Changing a minibinder against a Limnohabitans cupin protein

The target is a cupin domain-containing protein from Limnohabitans sp.: MQSFDVEKIEWQEISPDGTCYTLLEGDKQDPVGGFSYLLKLPPGAWDRPHWHTGPARLLVLRGVLKLGLGADFDRDKAVPYAAGSILHVPADEVHFDGCDTETLVFGVAQGPWSTLYVNGEH

The starting binder has 83 residues: GVEELRRRSAVPPSAPEEAQAYADELVSLMEELIAPGVSEKRKRRIISRQAQLAMLVAPYNPDAEAALADALRKEMGVSVKFN

In silico complex, binder last:
């Protein structure tokens, strides 16, 4: 049995915008057991249109996660999801997401997990 | 192209048969991906499977992830993040 205190997390910065991540348990490559994680988005952080190799099941723990669908990166069309929101983003669904205020998200997924960006570099 | 991906994602003879099958599927999917008439949704499903296969091959050939990333960028304009 394991427990986690979100106030005591050792964060890993994963983006120049200051977005942080921590693996809680499991393995990003495990297709059976899967993994759980936390994501901390600083104010004004946005991720451009992308999809995942598997479904993302999310709980917004703090703040407001704004999430829009499709490849057109229009932040004004993102729907706000306040703390307590539970989201299911299907595999292969193109979306973009961000926040205006610091936002903390809990996620559960199964591996092998990868993120693919629309209109990536050549 | 397809042949560059095949060369760079190959596994050594000592790898399990399963790893060789993953590498073969990874390359076969590139042939399907670049064929005419593939829908955008099907392309994303193919690319997702390829990313998973590259991660499964990587313990036996660490260049497999970079090889796929290079091929997808060149052929599809797609970036992949493997971490």
């Amino acid at each position: 049995m394991q427990s986690f205190d979100v106030e005591k997390i050792e964060w890993q910065e994963i983006s120049p915008d200051g977005t942080c991540y921590t693996l809680l348990e499991g393995d990003k490559q495990d297709p059976v057991g899967g993994f759980s994680y936390l994501l901390k988005l600083p104010p004004g952080a946005w991720d451009r249109p992308h999809w995942h190799t598997g479904p993302a099941r999310l709980l917004v723990l703090r703040g407001v996660l704004k999430l829009g669908l499709g490849a057109d990166f229009d932040r004004d069309k993102a729907v706000p999801y306040a703390a307590g929101s539970i989201l299911h983003v299907p595999a292969d669904e193109v979306h973009f997401d961000g926040c205006d205020t610091e936002t903390l998200v809990f996620g559960v997924a199964q591996g092998p997990w990868s993120t693919l960006y629309v209109n990536g570099e050549h | 192209g397809v042949e560059e991906l095949r060369r760079r994602s190959a596994v050594p003879p000592s790898a399990p048969e399963e790893a060789q099958a993953y590498a073969d599927e990874l390359v076969s999917l590139m042939e399907e991906l670049i064929a005419p008439g593939v829908s955008e949704k099907r392309k994303r499903r193919i690319i997702s499977r390829q990313a998973q296969l590259a991660m499964l091959v990587a313990p036996y050939n660490p260049d497999a992830e970079a090889a796929l990333a290079d091929a997808l960028r060149k052929e599809m304009g797609v970036s992949v993040k493997f971490n």

The binder's third helix lies against target W51, T53, D92, V94 and P112, while a binder strand pairs with the target strand around T115 and Y117. All structures and binding effects here are computed, not measured. Each mutant is built on and compared with the reference, the best design so far.

Binder Q52 and L56 touch target P112, and binder K81 pairs with target T115. If the reference acquires Q52R+L56M+K81F, which way does predicted binding move? Sharply downward. R52 hydrogen-bonds to target T53 and F81 meets target Y117, but M56 loses steady contact, and backbone bonds to target P112 and S114 disappear. Any of these changes could be responsible.

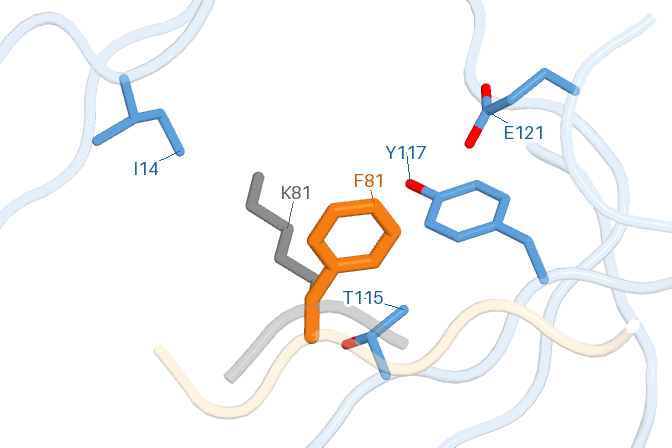
K81F is shown near target T115 and Y117, with the old side chain gray, the new one orange and target residues blue. Each close-up shows one of several predicted models, with close polar atoms joined by dashes; a bond that most other predictions lack is treated as absent in the text.

Binder M55 rests against target Q29, P112, W113 and S114. Should M55S go into affinity maturation? Yes, it is predicted to boost binding, and it becomes the reference. Serine touches only P112, and binder Q52 and K81 each lose a hydrogen bond, but binder N83 now pairs with the target W113 backbone. The smaller side chain may let the strand's end settle.

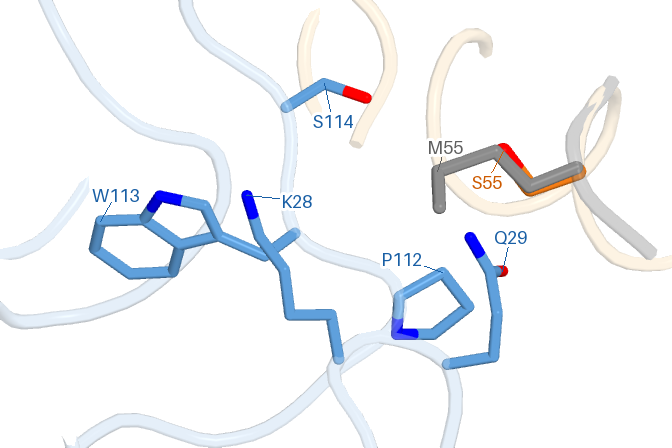
M55S is shown with target Q29, P112, W113 and S114.

Binder S55 now touches target P112. Does S55D improve predicted binding? No, it makes it worse. Aspartate keeps that contact and hydrogen-bonds to target Q29, but partly burying its charge may cost more than the bond repays.

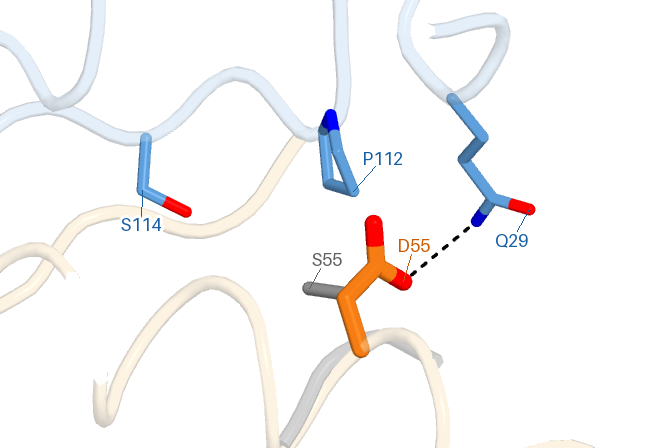
S55D is shown with target Q29, P112 and S114.

Binder R44 lies against target W51 and V94 and bonds to the target D92 backbone, while binder S79 and N83 pair with target Y117 and W113. Where would R44Y+S79I+N83H take predicted binding? Downward. Y44 keeps the packing without the D92 bond, and H83 trades backbone pairing for contact with target K28 and W113. The lost bonds may explain the decline.

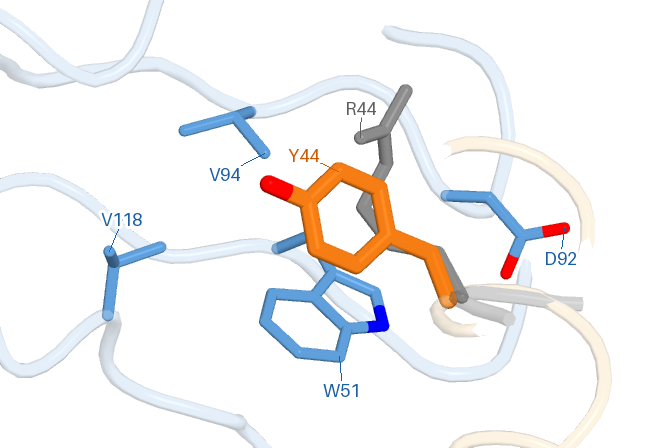
R44Y is shown with target W51, D92 and V94.

Like R44, binder S48 engages target W51 and D92, hydrogen-bonding to both, whereas binder F82 only grazes target W113 and S114. Is R44K+S48T+F82S worth maturing? No, it is predicted to undermine binding badly. The mutant cannot be placed reliably on the target. Disturbing both neighbors of W51 may be too much.

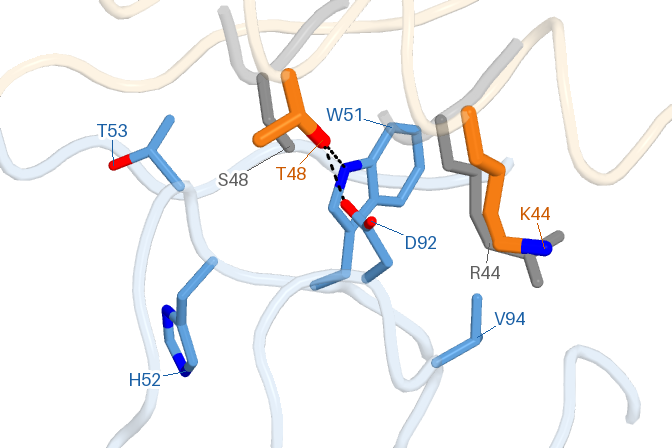
S48T and R44K are shown with target W51, T53 and D92.

Binder S48 also touches target T53, binder R73 forms a salt bridge with target E121, and binder V80 contacts target L116. Does S48T+R73E+V80F improve predicted binding? No, it is far worse, again with no dependable placement. Charge reversal and crowding are both plausible causes.

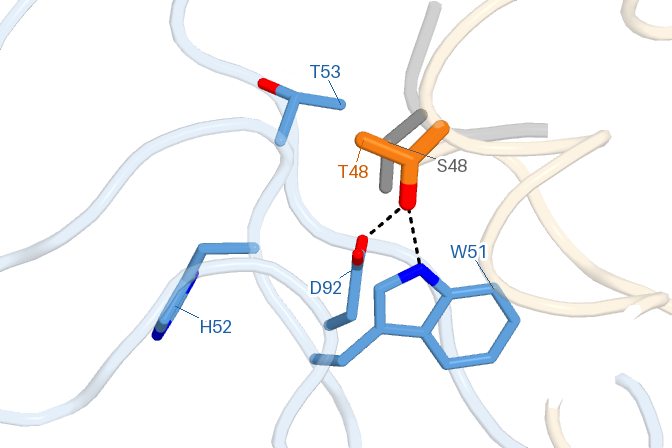
S48T is shown with target W51, H52, T53 and D92.

Binder R44 covers target W51, V80 meets target L116, and F82 makes little contact. With R44K+V80A+F82L, which way does predicted binding go? Steeply down, and the binding arrangement is uncertain. Lysine lacks arginine's flat tip and alanine offers less nonpolar surface, so either could loosen the fit.

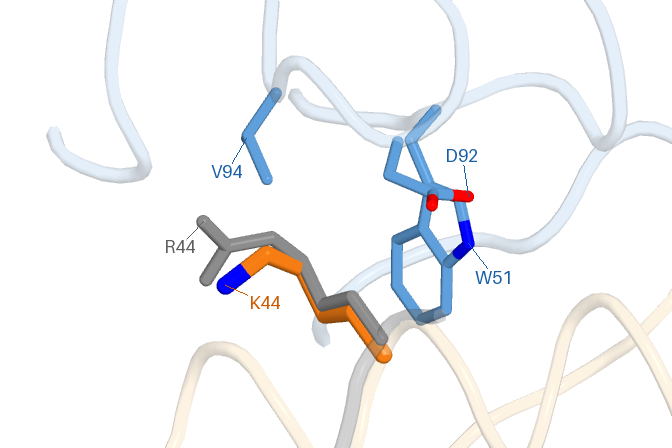
R44K is shown with target W51, D92 and V94.

Binder M30 has no steady target contact, while binder K81 and N83 pair with target T115 and W113. Should M30H+K81R+N83G go forward? Yes, it is predicted to strengthen binding, and it becomes the reference. Both pairings persist, R81 also leans on T115, and the G83 backbone bonds to target K28. H30 stays off the target, and binder S55 leaves target P112. A flexible terminal glycine may help, but no change is tested alone.

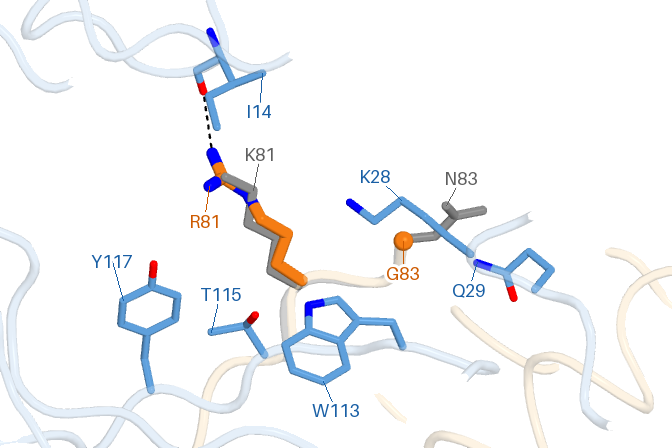
N83G and K81R are shown with target K28, W113 and T115.

Binder S48 still hydrogen-bonds to target W51 and D92. Does S48V improve predicted binding? No, it makes it much worse. Valine touches target T53 but loses both bonds, and binder R45 loses its salt bridge to D92. This spot probably needs a small, unbranched polar side chain, which also fits the threonine mutants.

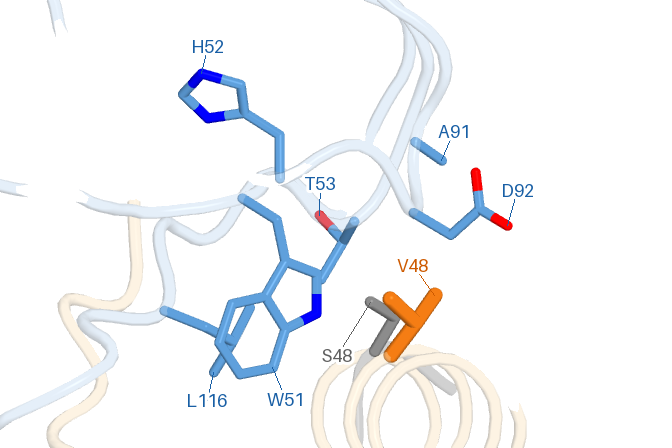
S48V is shown with target W51, T53 and D92.

Binder Q52 touches target T53 and P112, while binder G77 and S79 pair with target N119 and Y117. How would predicted binding move with Q52H+G77L+S79F? Far downward. F79 gains contact with target Y117, G120 and H122, but binder H52 leaves T53 and the R45 salt bridge goes. The contacts do not clearly explain so large a drop.

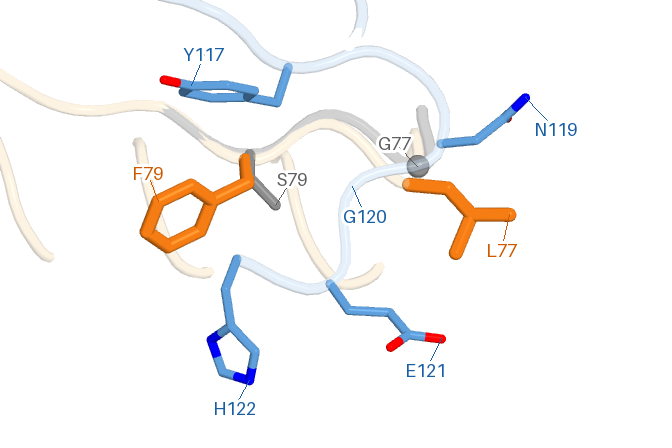
S79F and G77L are shown with target Y117, N119, G120 and H122.

Binder S48 bonds to target W51 and D92, L56 touches target P31 and P112, and G77 pairs with target N119. Does S48I+L56F+G77T belong in maturation? No, predicted binding falls steeply, and no convincing complex emerges. Isoleucine, like valine, is branched and lacks a hydroxyl, though the other changes may contribute.

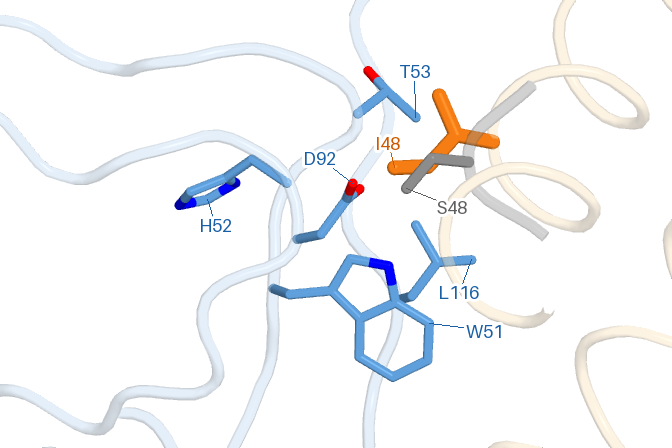
S48I, laid onto the earlier design's pose, is shown with target W51, T53 and D92.

Binder R44 covers target W51, binder A51 skims target T53 and S114, and binder Q52 touches target T53 and P112. Does R44K+A51M+Q52R improve predicted binding? No, it is far worse, with no trustworthy placement. Methionine may not fit in alanine's space, and K44 is again a suspect.

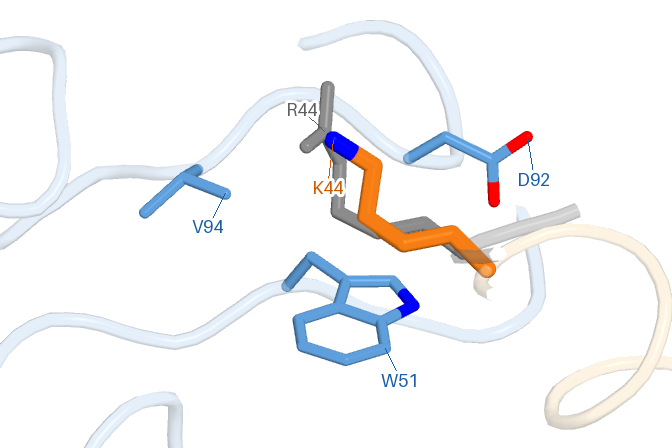
R44K is shown beside target W51, D92 and V94.

Besides the light touch of binder A51, binder V78 contacts target W51 and L116, and binder R81 contacts target T115. What would A51P+V78A+R81A do to predicted binding? Lower it greatly, leaving the complex unresolved. Proline may distort the helix, while the alanines remove packing surface from the strand.

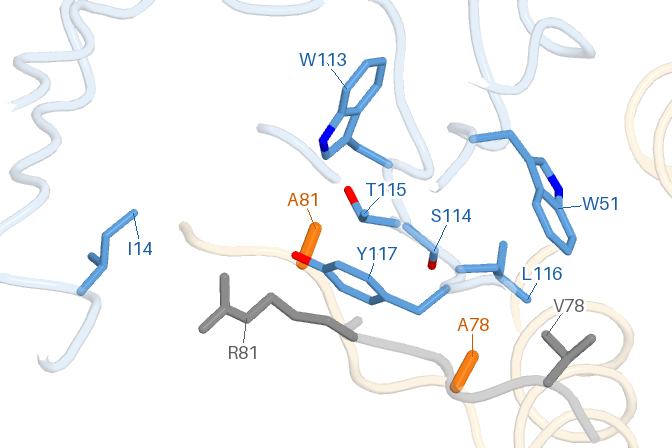
R81A and V78A are shown with target W51, T115 and L116.

Binder R45 forms a salt bridge with target D92. Should R45E go into maturation? It is optional, since predicted binding is about the same, and the reference stays. Glutamate puts a like charge near D92, so the bridge apparently adds little, perhaps because water screens it.

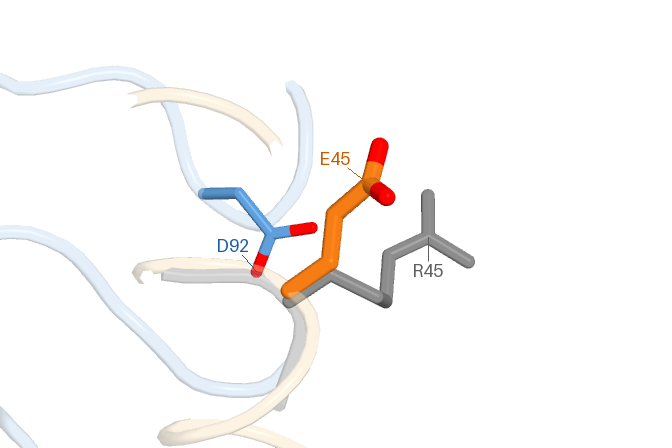
R45E is shown with target D92.

Binder R44 and R45 both engage target D92, and binder F82 brushes target W113 and S114. Does R44T+R45E+F82L improve predicted binding? No, it makes it far worse. T44 keeps target W51 but loses V94 and D92, L82 makes only slight contact, and binder G83 unpairs from W113. Since R45E alone is neutral, suspicion falls on the other changes.

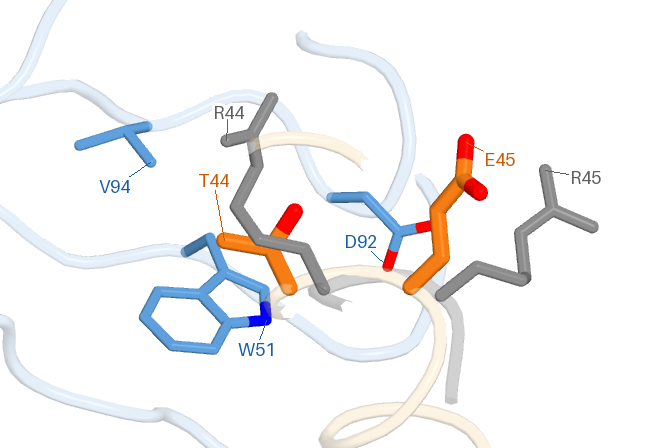
R44T and R45E are shown with target W51, D92 and V94.

Binder Q52 lies against target T53 and P112. With Q52K, which way does predicted binding move? Probably nowhere, so the reference stays. Lysine keeps both contacts and bonds to the T53 backbone, while the R45 salt bridge and the pairing of binder G77 with target N119 lapse. Gains and losses may cancel.

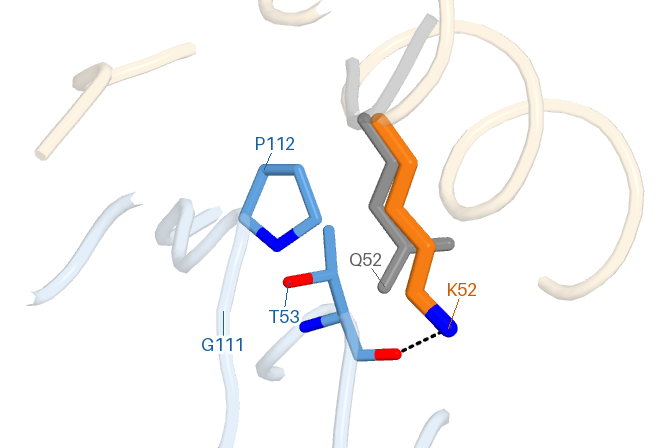
Q52K is shown with target T53, G111 and P112.

The best design carries M30H+M55S+K81R+N83G, has a confidently modelled interface and is predicted to bind far better than the start: GVEELRRRSAVPPSAPEEAQAYADELVSLHEELIAPGVSEKRKRRIISRQAQLASLVAPYNPDAEAALADALRKEMGVSVRFG

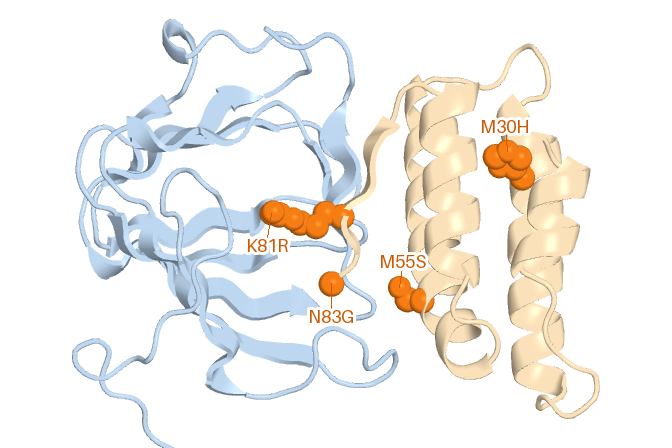
The final complex is shown with the target pale blue, the binder pale orange and side chains that differ from the start as orange spheres.

The predictions favor a binder that surrounds target W51 and pairs with the neighboring strand. Serine at binder 48, bonding to target W51 and D92, is the clearest preference, and branched replacements are best avoided. Arginine at binder 44 supplies both packing and a backbone bond, though it is never changed alone. Nonpolar binder I47, V78 and V80 cover target L116, and binder L56 meets target P31 and P112.

At binder 55, small, neutral serine is favored over methionine or aspartate. Binder 52 accepts glutamine or lysine, and 45 tolerates either charge. Along the strand, the predictions favor keeping backbone pairing from target W113 to N119, with binder R81 and G83 supported only together with H30. Bulky replacements along this strand appear only in mutants predicted to bind less well, even when they add contacts.